Q: The target is the host attachment protein from Thiomicrorhabdus: MSTIGYAILVDLGNMKVFSINKSTQSSISLQTYQLEENFESLAKISQIYTDKAGDFSNSVSDVGSSYENKSDIEIKNRSIDHLGEFINEFASNHKGKLYLAASAPIHTKVSDKLSSQTKEKICKFLSKDLTKQKTDKVIGAFGLA

The starting minibinder is: SLPPGLSAKVRMALMLGYRMIAAGAATPDQERELRRLMDELVEANRRVKEEGTDEARAEYRRVMARVIALLDRIARQQ

The two are predicted to dock like this:
């Protein structure tokens, strides 16, 4: 069994990293390469803290519709920055091809954070949220079967 | 300014923790504990990457859970 590349699947709350392995009989499998990253708890804590720290101390327009939307966008952007930094560091530390999937809302923003060196290693970069799919579906989506 | 090699989740936790400390959101006792746990978290992340053992992963999960719990408490106290 040999590793032919890596799959990185992301949405705002989840990241999964697999090695793509090929058996002597040429069957493809995905093996968990790093722990599944779920940062929904941290994203919620960051939102709670930002809301309270910027909380109405007074009288200004405090219906929070605009503030909450802007705060959500800032948290999402910081999460996307962290995802991009991770993928760039992963690419620089691992030989082989990369297969990426990012949910549609973040796909372009994640792509914009990737270095040219990282992009050279990408075989496919799907605009799909595969983080909750079974590995056989992920293999099919990347055309690895 | 964070060390290289940290996972995305560790980076997010540390950035939030240092922001809370800088803003004075944590009590002195909470700040001491948070700094200690964040240092442990960096070391736990390094051990997972370098050693890759089930023991290193279990330690990482324990430390991360403690960091998350303390961050949550500080955030909700505001």

All structures and binding effects here come from computation, and none from measurement.

If the starting template acquires phenylalanine in place of Tyr60 and methionine in place of Arg76, which way does binding move?

A: Downward, by prediction. Binder Tyr60 rests against target Leu35, while Arg76 lies against target Ile48 and makes a backbone hydrogen bond with Lys52. The candidate cannot be placed reliably on the target, and either mutation could be responsible.

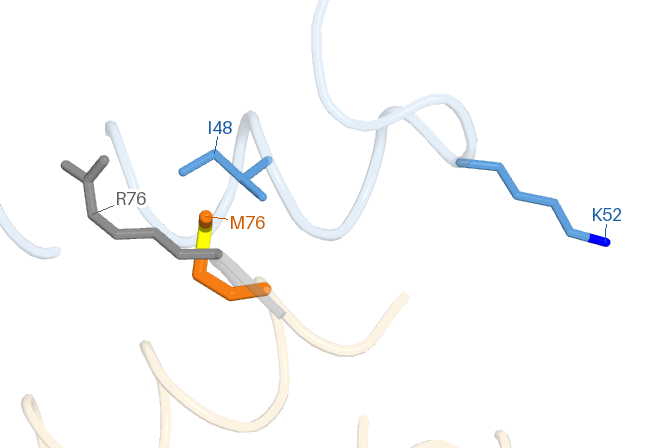
Methionine in place of binder Arg76 near Ile48 and Lys52, with the old side chain gray, the new one orange and target residues blue. In every panel, a dashed line is a polar contact in that particular model; the description keeps to bonds found in a majority of the models.

Q: If I introduce phenylalanine in place of Leu6 and glutamate in place of Lys49, does binding go down?

A: Yes, it is predicted to drop. Neither binder residue touches the target consistently in the template, so contacts do not explain why this candidate's placement becomes uncertain.

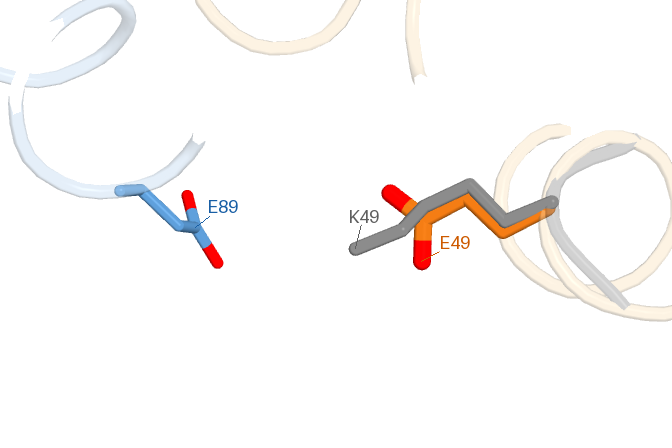
Glutamate in place of binder Lys49, overlaid on the template's pose, with target Glu89.

Q: Does arginine in place of Ala8 strengthen or weaken the complex?

A: It weakens the modelled complex. Binder Ala8, on the first helix, sits against target Phe86, and with arginine no dependable arrangement emerges. A long, charged side chain probably fits poorly against this aromatic surface.

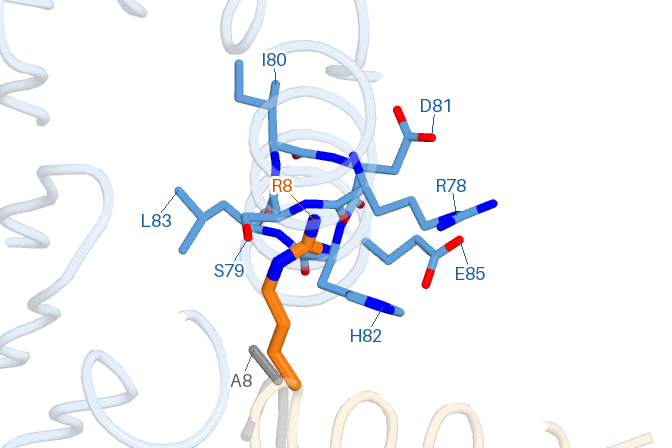
Arginine in place of binder Ala8, overlaid on the template's pose, near target His82, Leu83 and Glu85.

Q: For serine in place of Leu16 with aspartate in place of Tyr60, what is the direction of change?

A: Downward: predicted binding deteriorates. Binder Leu16 covers target Ile45 and Ser46, and Tyr60 meets target Leu35. Both replacements are small and polar, so lost hydrophobic contact may be why the binding mode becomes uncertain, though their effects cannot be separated.

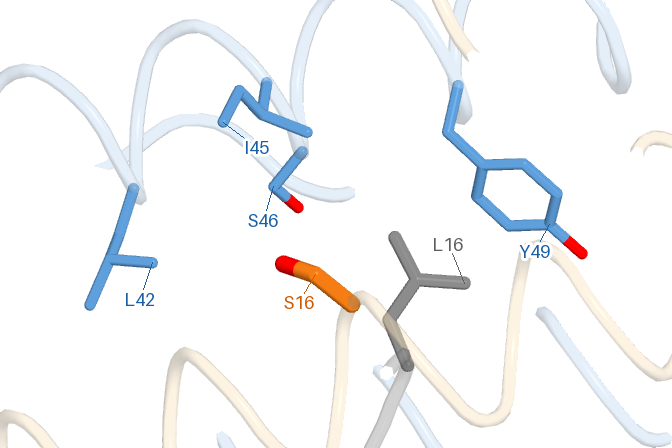
Serine in place of binder Leu16, with target Leu42, Ile45, Ser46 and Tyr49.

Q: Suppose the template gains phenylalanine in place of Leu71. Where does binding go?

A: Down, the model suggests. Binder Leu71, on the third helix, leans on target Ile45, and the candidate has no trustworthy placement. Phenylalanine is also hydrophobic, so its larger, rigid ring is the likely difficulty.

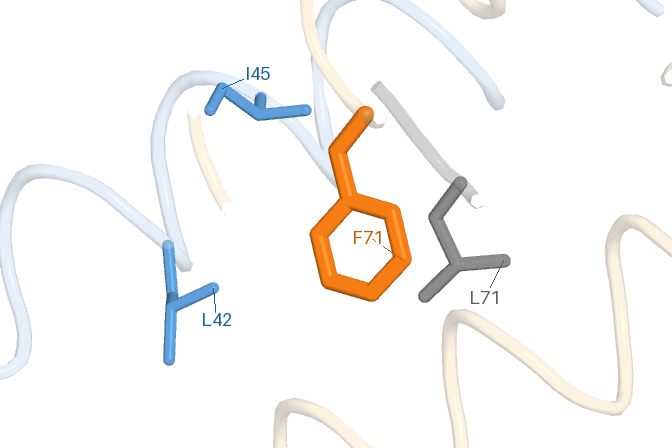
Phenylalanine in place of binder Leu71 beside target Leu42 and Ile45.

Q: With valine in place of Gly5 and isoleucine in place of Arg61, does binding fall?

A: Yes, a fall is expected, and the candidate's position on the target is unclear. Binder Gly5 makes a backbone hydrogen bond with target Glu89, while Arg61 only grazes target Leu35. Valine may restrict the loop that holds the glycine, but neither mutation is tested alone.

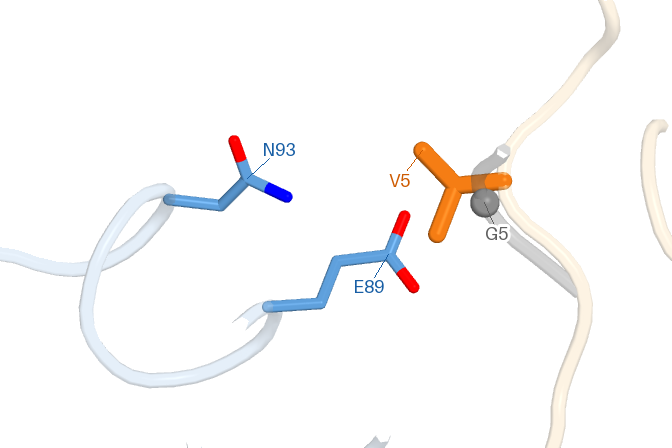
Valine in place of binder Gly5, overlaid on the template's pose, with target Glu89 and Asn93.

Q: Is the complex stronger or weaker with tryptophan in place of Arg57?

A: Weaker, as computed. Binder Arg57 lies against target Leu35. Tryptophan offers more hydrophobic surface, yet yields no convincing complex. Its bulk or the loss of positive charge may be unsuitable here.

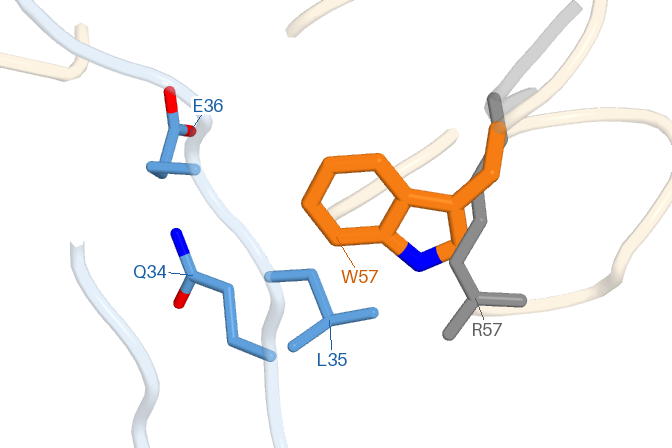
Tryptophan in place of binder Arg57 near target Gln34, Leu35 and Glu36.

Q: Which direction does binding take with valine in place of Ala8 and glutamate in place of Lys9?

A: Upward: predicted binding improves, and this becomes the template. Binder Val8 keeps alanine's contact with target Phe86 and adds Phe39, His82 and a backbone hydrogen bond with Glu36. Glu9 gives up lysine's contact with target Leu42 but hydrogen-bonds along the Glu36 to Asn38 loop, despite the nearby like charge. Binder Arg61 gains a salt bridge to target Glu37, while Tyr60 leaves target Leu35.

Compact, nonpolar valine plausibly fills space that arginine cannot use, though the gain belongs to both mutations together.

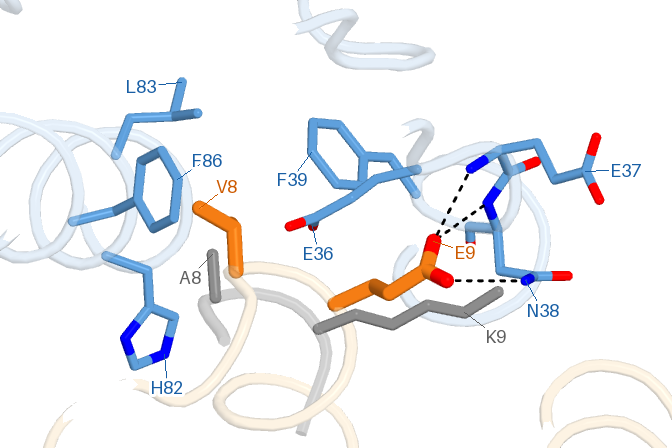
Valine in place of binder Ala8 and glutamate in place of Lys9, with target Glu36 to Phe39, His82 and Phe86.

Q: If this template acquires leucine in place of Ala23, how does binding move?

A: Downward, in the prediction. Binder Ala23, on the first helix, only brushes target Tyr49, and leucine makes fuller contact. However, binder Val8 loses target His82 and Arg76 loses target Ile48. The extra bulk may disturb the fit elsewhere.

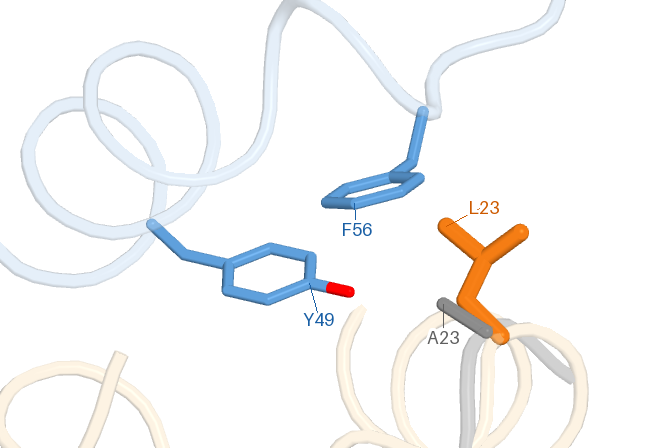
Leucine in place of binder Ala23, with the template overlaid on the new pose, near target Tyr49 and Phe56.

Q: If I introduce methionine in place of both Leu16 and Arg61, does binding go down?

A: Yes, predicted binding drops sharply, with no reliable placement. Methionine cannot keep binder Arg61's salt bridge to target Glu37, and may fit target Ile45 and Ser46 less well than Leu16 does. Either change could account for it.

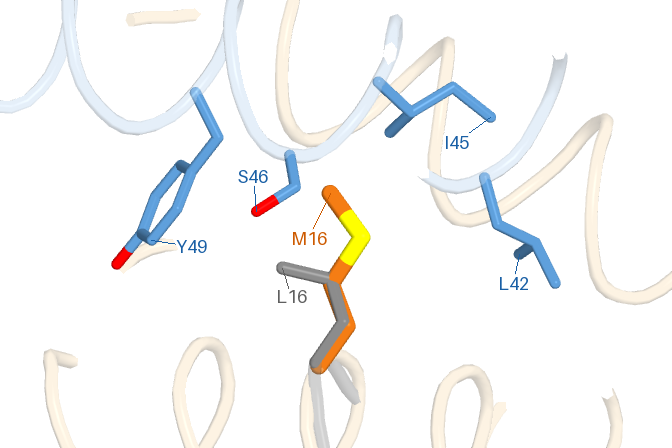
Methionine in place of binder Leu16, overlaid on the template's pose, with target Leu42, Ile45, Ser46 and Tyr49.

Q: Do glutamate in place of Arg19 and arginine in place of Met64 strengthen or weaken the complex?

A: They strengthen the predicted complex, and both join the template. Binder Arg19 touches target Tyr49 but sits near the like charge of target Arg78, whereas Glu19 forms a salt bridge with that arginine. Binder position 64 only skims target Asn38 before and after. Turning repulsion into attraction is the likelier explanation, although it is not isolated.

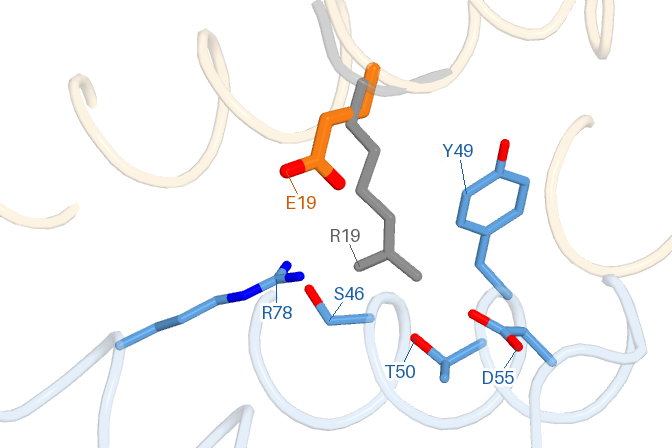
Glutamate in place of binder Arg19, with target Ser46, Tyr49 and Arg78.

Q: For isoleucine in place of Ala23, what is the direction of change?

A: Downward: computed binding deteriorates. Isoleucine presses on target Tyr49 more fully than alanine, but binder Ala25 loses its contact with that ring. Together with the leucine result, this suggests that position 23 is better left small.

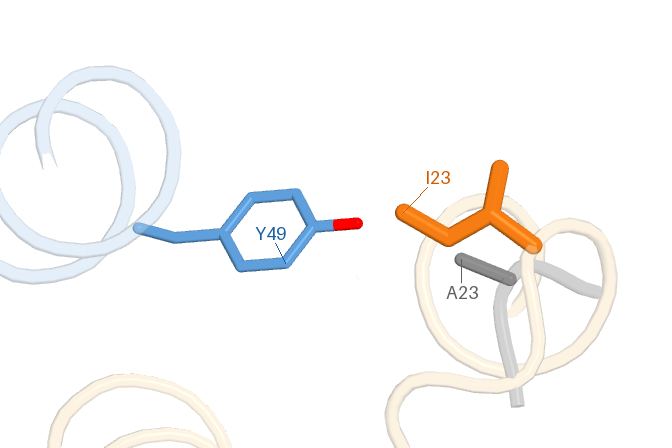
Isoleucine in place of binder Ala23 beside target Tyr49.

Q: Suppose the template takes tryptophan in place of Met12. Which way does binding move?

A: Upward, by prediction, and the mutation is carried forward. Binder Met12 touches target Phe39, Leu42 and His82. Tryptophan keeps these, adds Ala43, Ser79 and Leu83, and hydrogen-bonds to Ser46. Its broad ring appears to fill a largely hydrophobic pocket between target helices, with the ring NH available for the serine. Binder Met15 also reaches target Ile75, while Gly5 loses its bond to target Glu89.

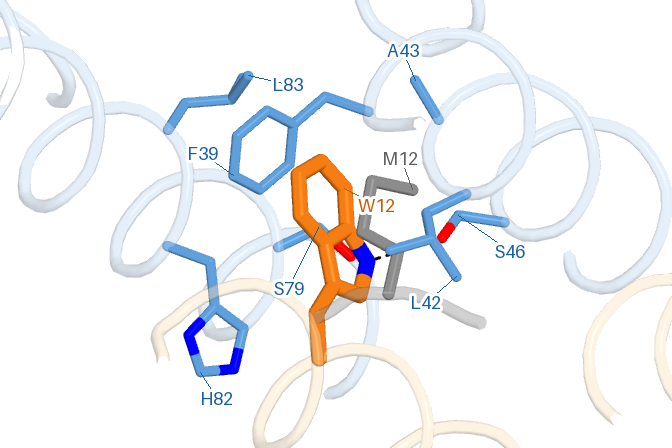
Tryptophan in place of binder Met12 among target Phe39, Leu42, Ala43, Ser46, Ser79, His82 and Leu83.

Q: With aspartate in place of Met15 and valine in place of Ile68, does binding fall?

A: Yes, it is expected to fall. Binder Met15 lies against target Ile75 and Arg78, whereas aspartate meets target His82 and approaches the like charge of Glu85. Binder Ile68 rests on target Asn38 and Ser41, while the shorter valine only grazes Ser41, Leu42 and Ile45. Binder Arg11 also loses its salt bridge to target Glu85. Repulsion and looser packing may both contribute.

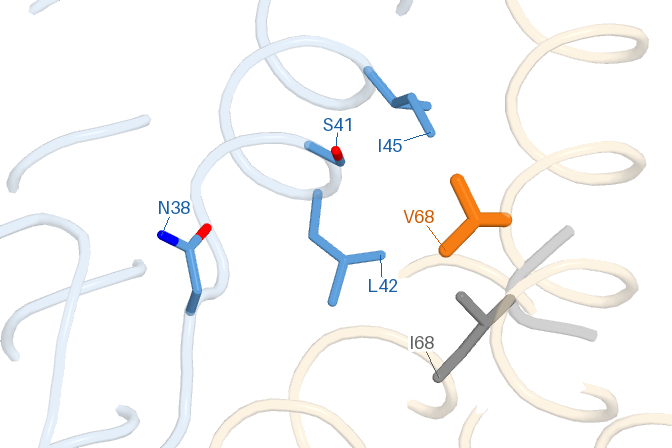
Valine in place of binder Ile68 near target Asn38, Ser41, Leu42 and Ile45.

Q: Is the complex stronger or weaker with arginine in place of Lys49 and valine in place of Ile68?

A: Much weaker, as modelled. Binder position 49, on the second helix, has no lasting target contact with either residue, and Val68 again makes only glancing ones. Binder Trp12 loses target Leu83, and Met15 loses target Ile75. These changes do not clearly explain so large a drop.

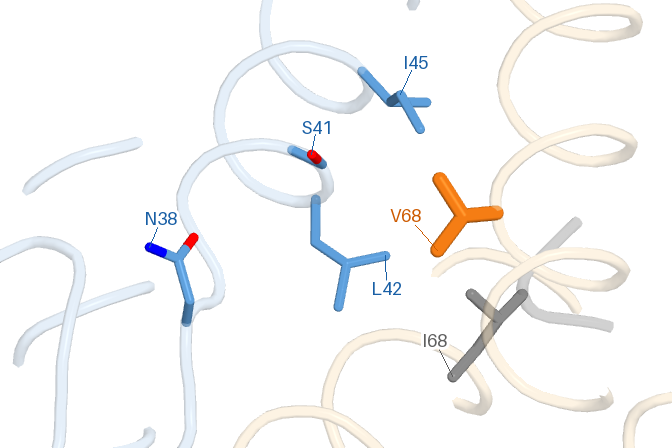
Valine in place of binder Ile68, with target Asn38, Ser41, Leu42 and Ile45.

Q: Which direction does binding take with threonine in place of Leu6 and valine in place of Ile68?

A: Steeply downward, in the prediction. Binder position 6 still has no stable target contact, and Val68 again touches only lightly. The whole binder shifts, with Val8 trading target His82 and Glu85 for Phe86. Isoleucine may help hold it in position, but the threonine could matter too.

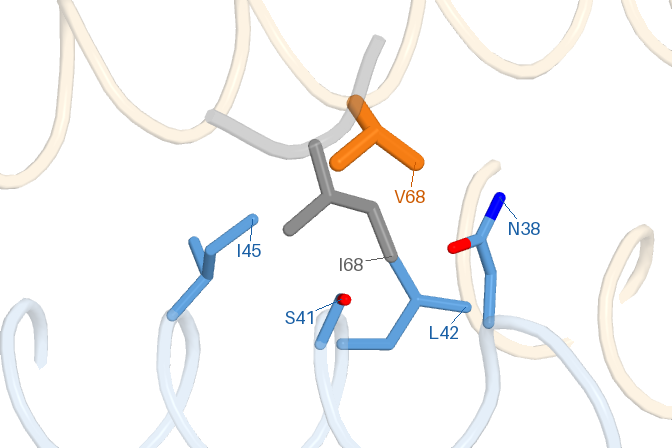
Valine in place of binder Ile68 beside target Asn38, Ser41, Leu42 and Ile45.

Q: If the template acquires threonine in place of Leu6 and arginine in place of Lys49, where does binding go?

A: Far down, the model suggests. Unlike leucine, binder Thr6 brushes target Phe86 and Glu89, while position 49 remains without steady contact. Binder Trp12 again loses target Leu83, and Met15 loses target Ile75. Ile68 is intact here, so its replacement cannot explain every large drop. The effect may be indirect, and the contacts leave its cause open.

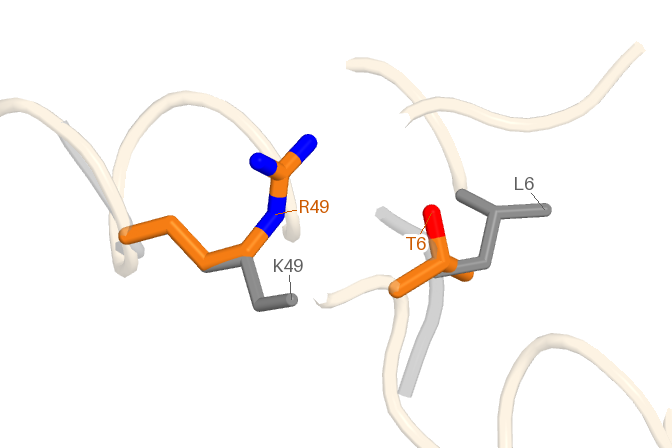
Threonine in place of binder Leu6 and arginine in place of Lys49, with the template overlaid on the new pose.

Q: Which design is best overall?

A: The template carrying Val8, Glu9, Trp12, Glu19 and Arg64, which has a confidently modelled interface and is predicted to bind far better than the start: SLPPGLSVEVRWALMLGYEMIAAGAATPDQERELRRLMDELVEANRRVKEEGTDEARAEYRRVRARVIALLDRIARQQ

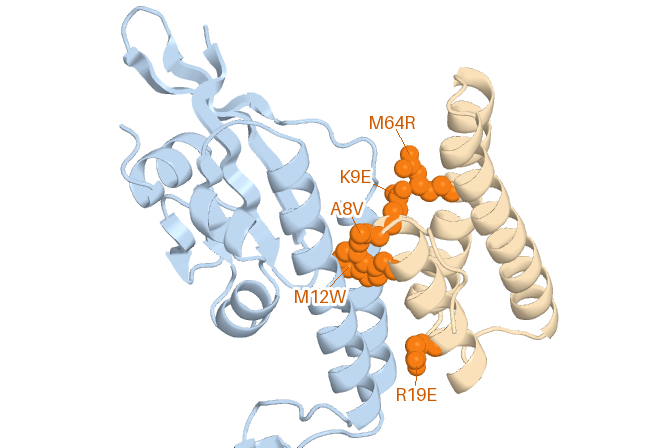
The final complex, with the target pale blue, the binder pale orange and side chains that differ from the start as orange spheres.

Q: What does this target want from a binder?

A: The predictions favor a first helix with a large aromatic at position 12, where tryptophan fills the pocket around target Phe39, Leu42 and Leu83 and bonds to Ser46. Around it, they favor compact valine at binder position 8, methionine at 15 against target Ile75, and leucine at 16 against target Ile45. On the binder's third helix, Ile68 meets target Asn38 and Ser41, and Leu71 meets Ile45. Binder Met20, Ala25 and Ala75 surround target Tyr49.

Polar contacts complete the modelled interface. Binder Glu19 pairs with target Arg78, Arg11 with target Glu85, and Arg61 with target Glu36, while binder Glu9 and Arg64 hydrogen-bond to the backbone of the target's Glu36 to Asn38 loop.

The predictions disfavor arginine at binder position 8, bulky branched residues at 23, tryptophan at 57 and phenylalanine at 71. Replacing binder Leu6, Met15, Leu16, Lys49 or Ile68 also looks risky, though that evidence comes only from paired mutations.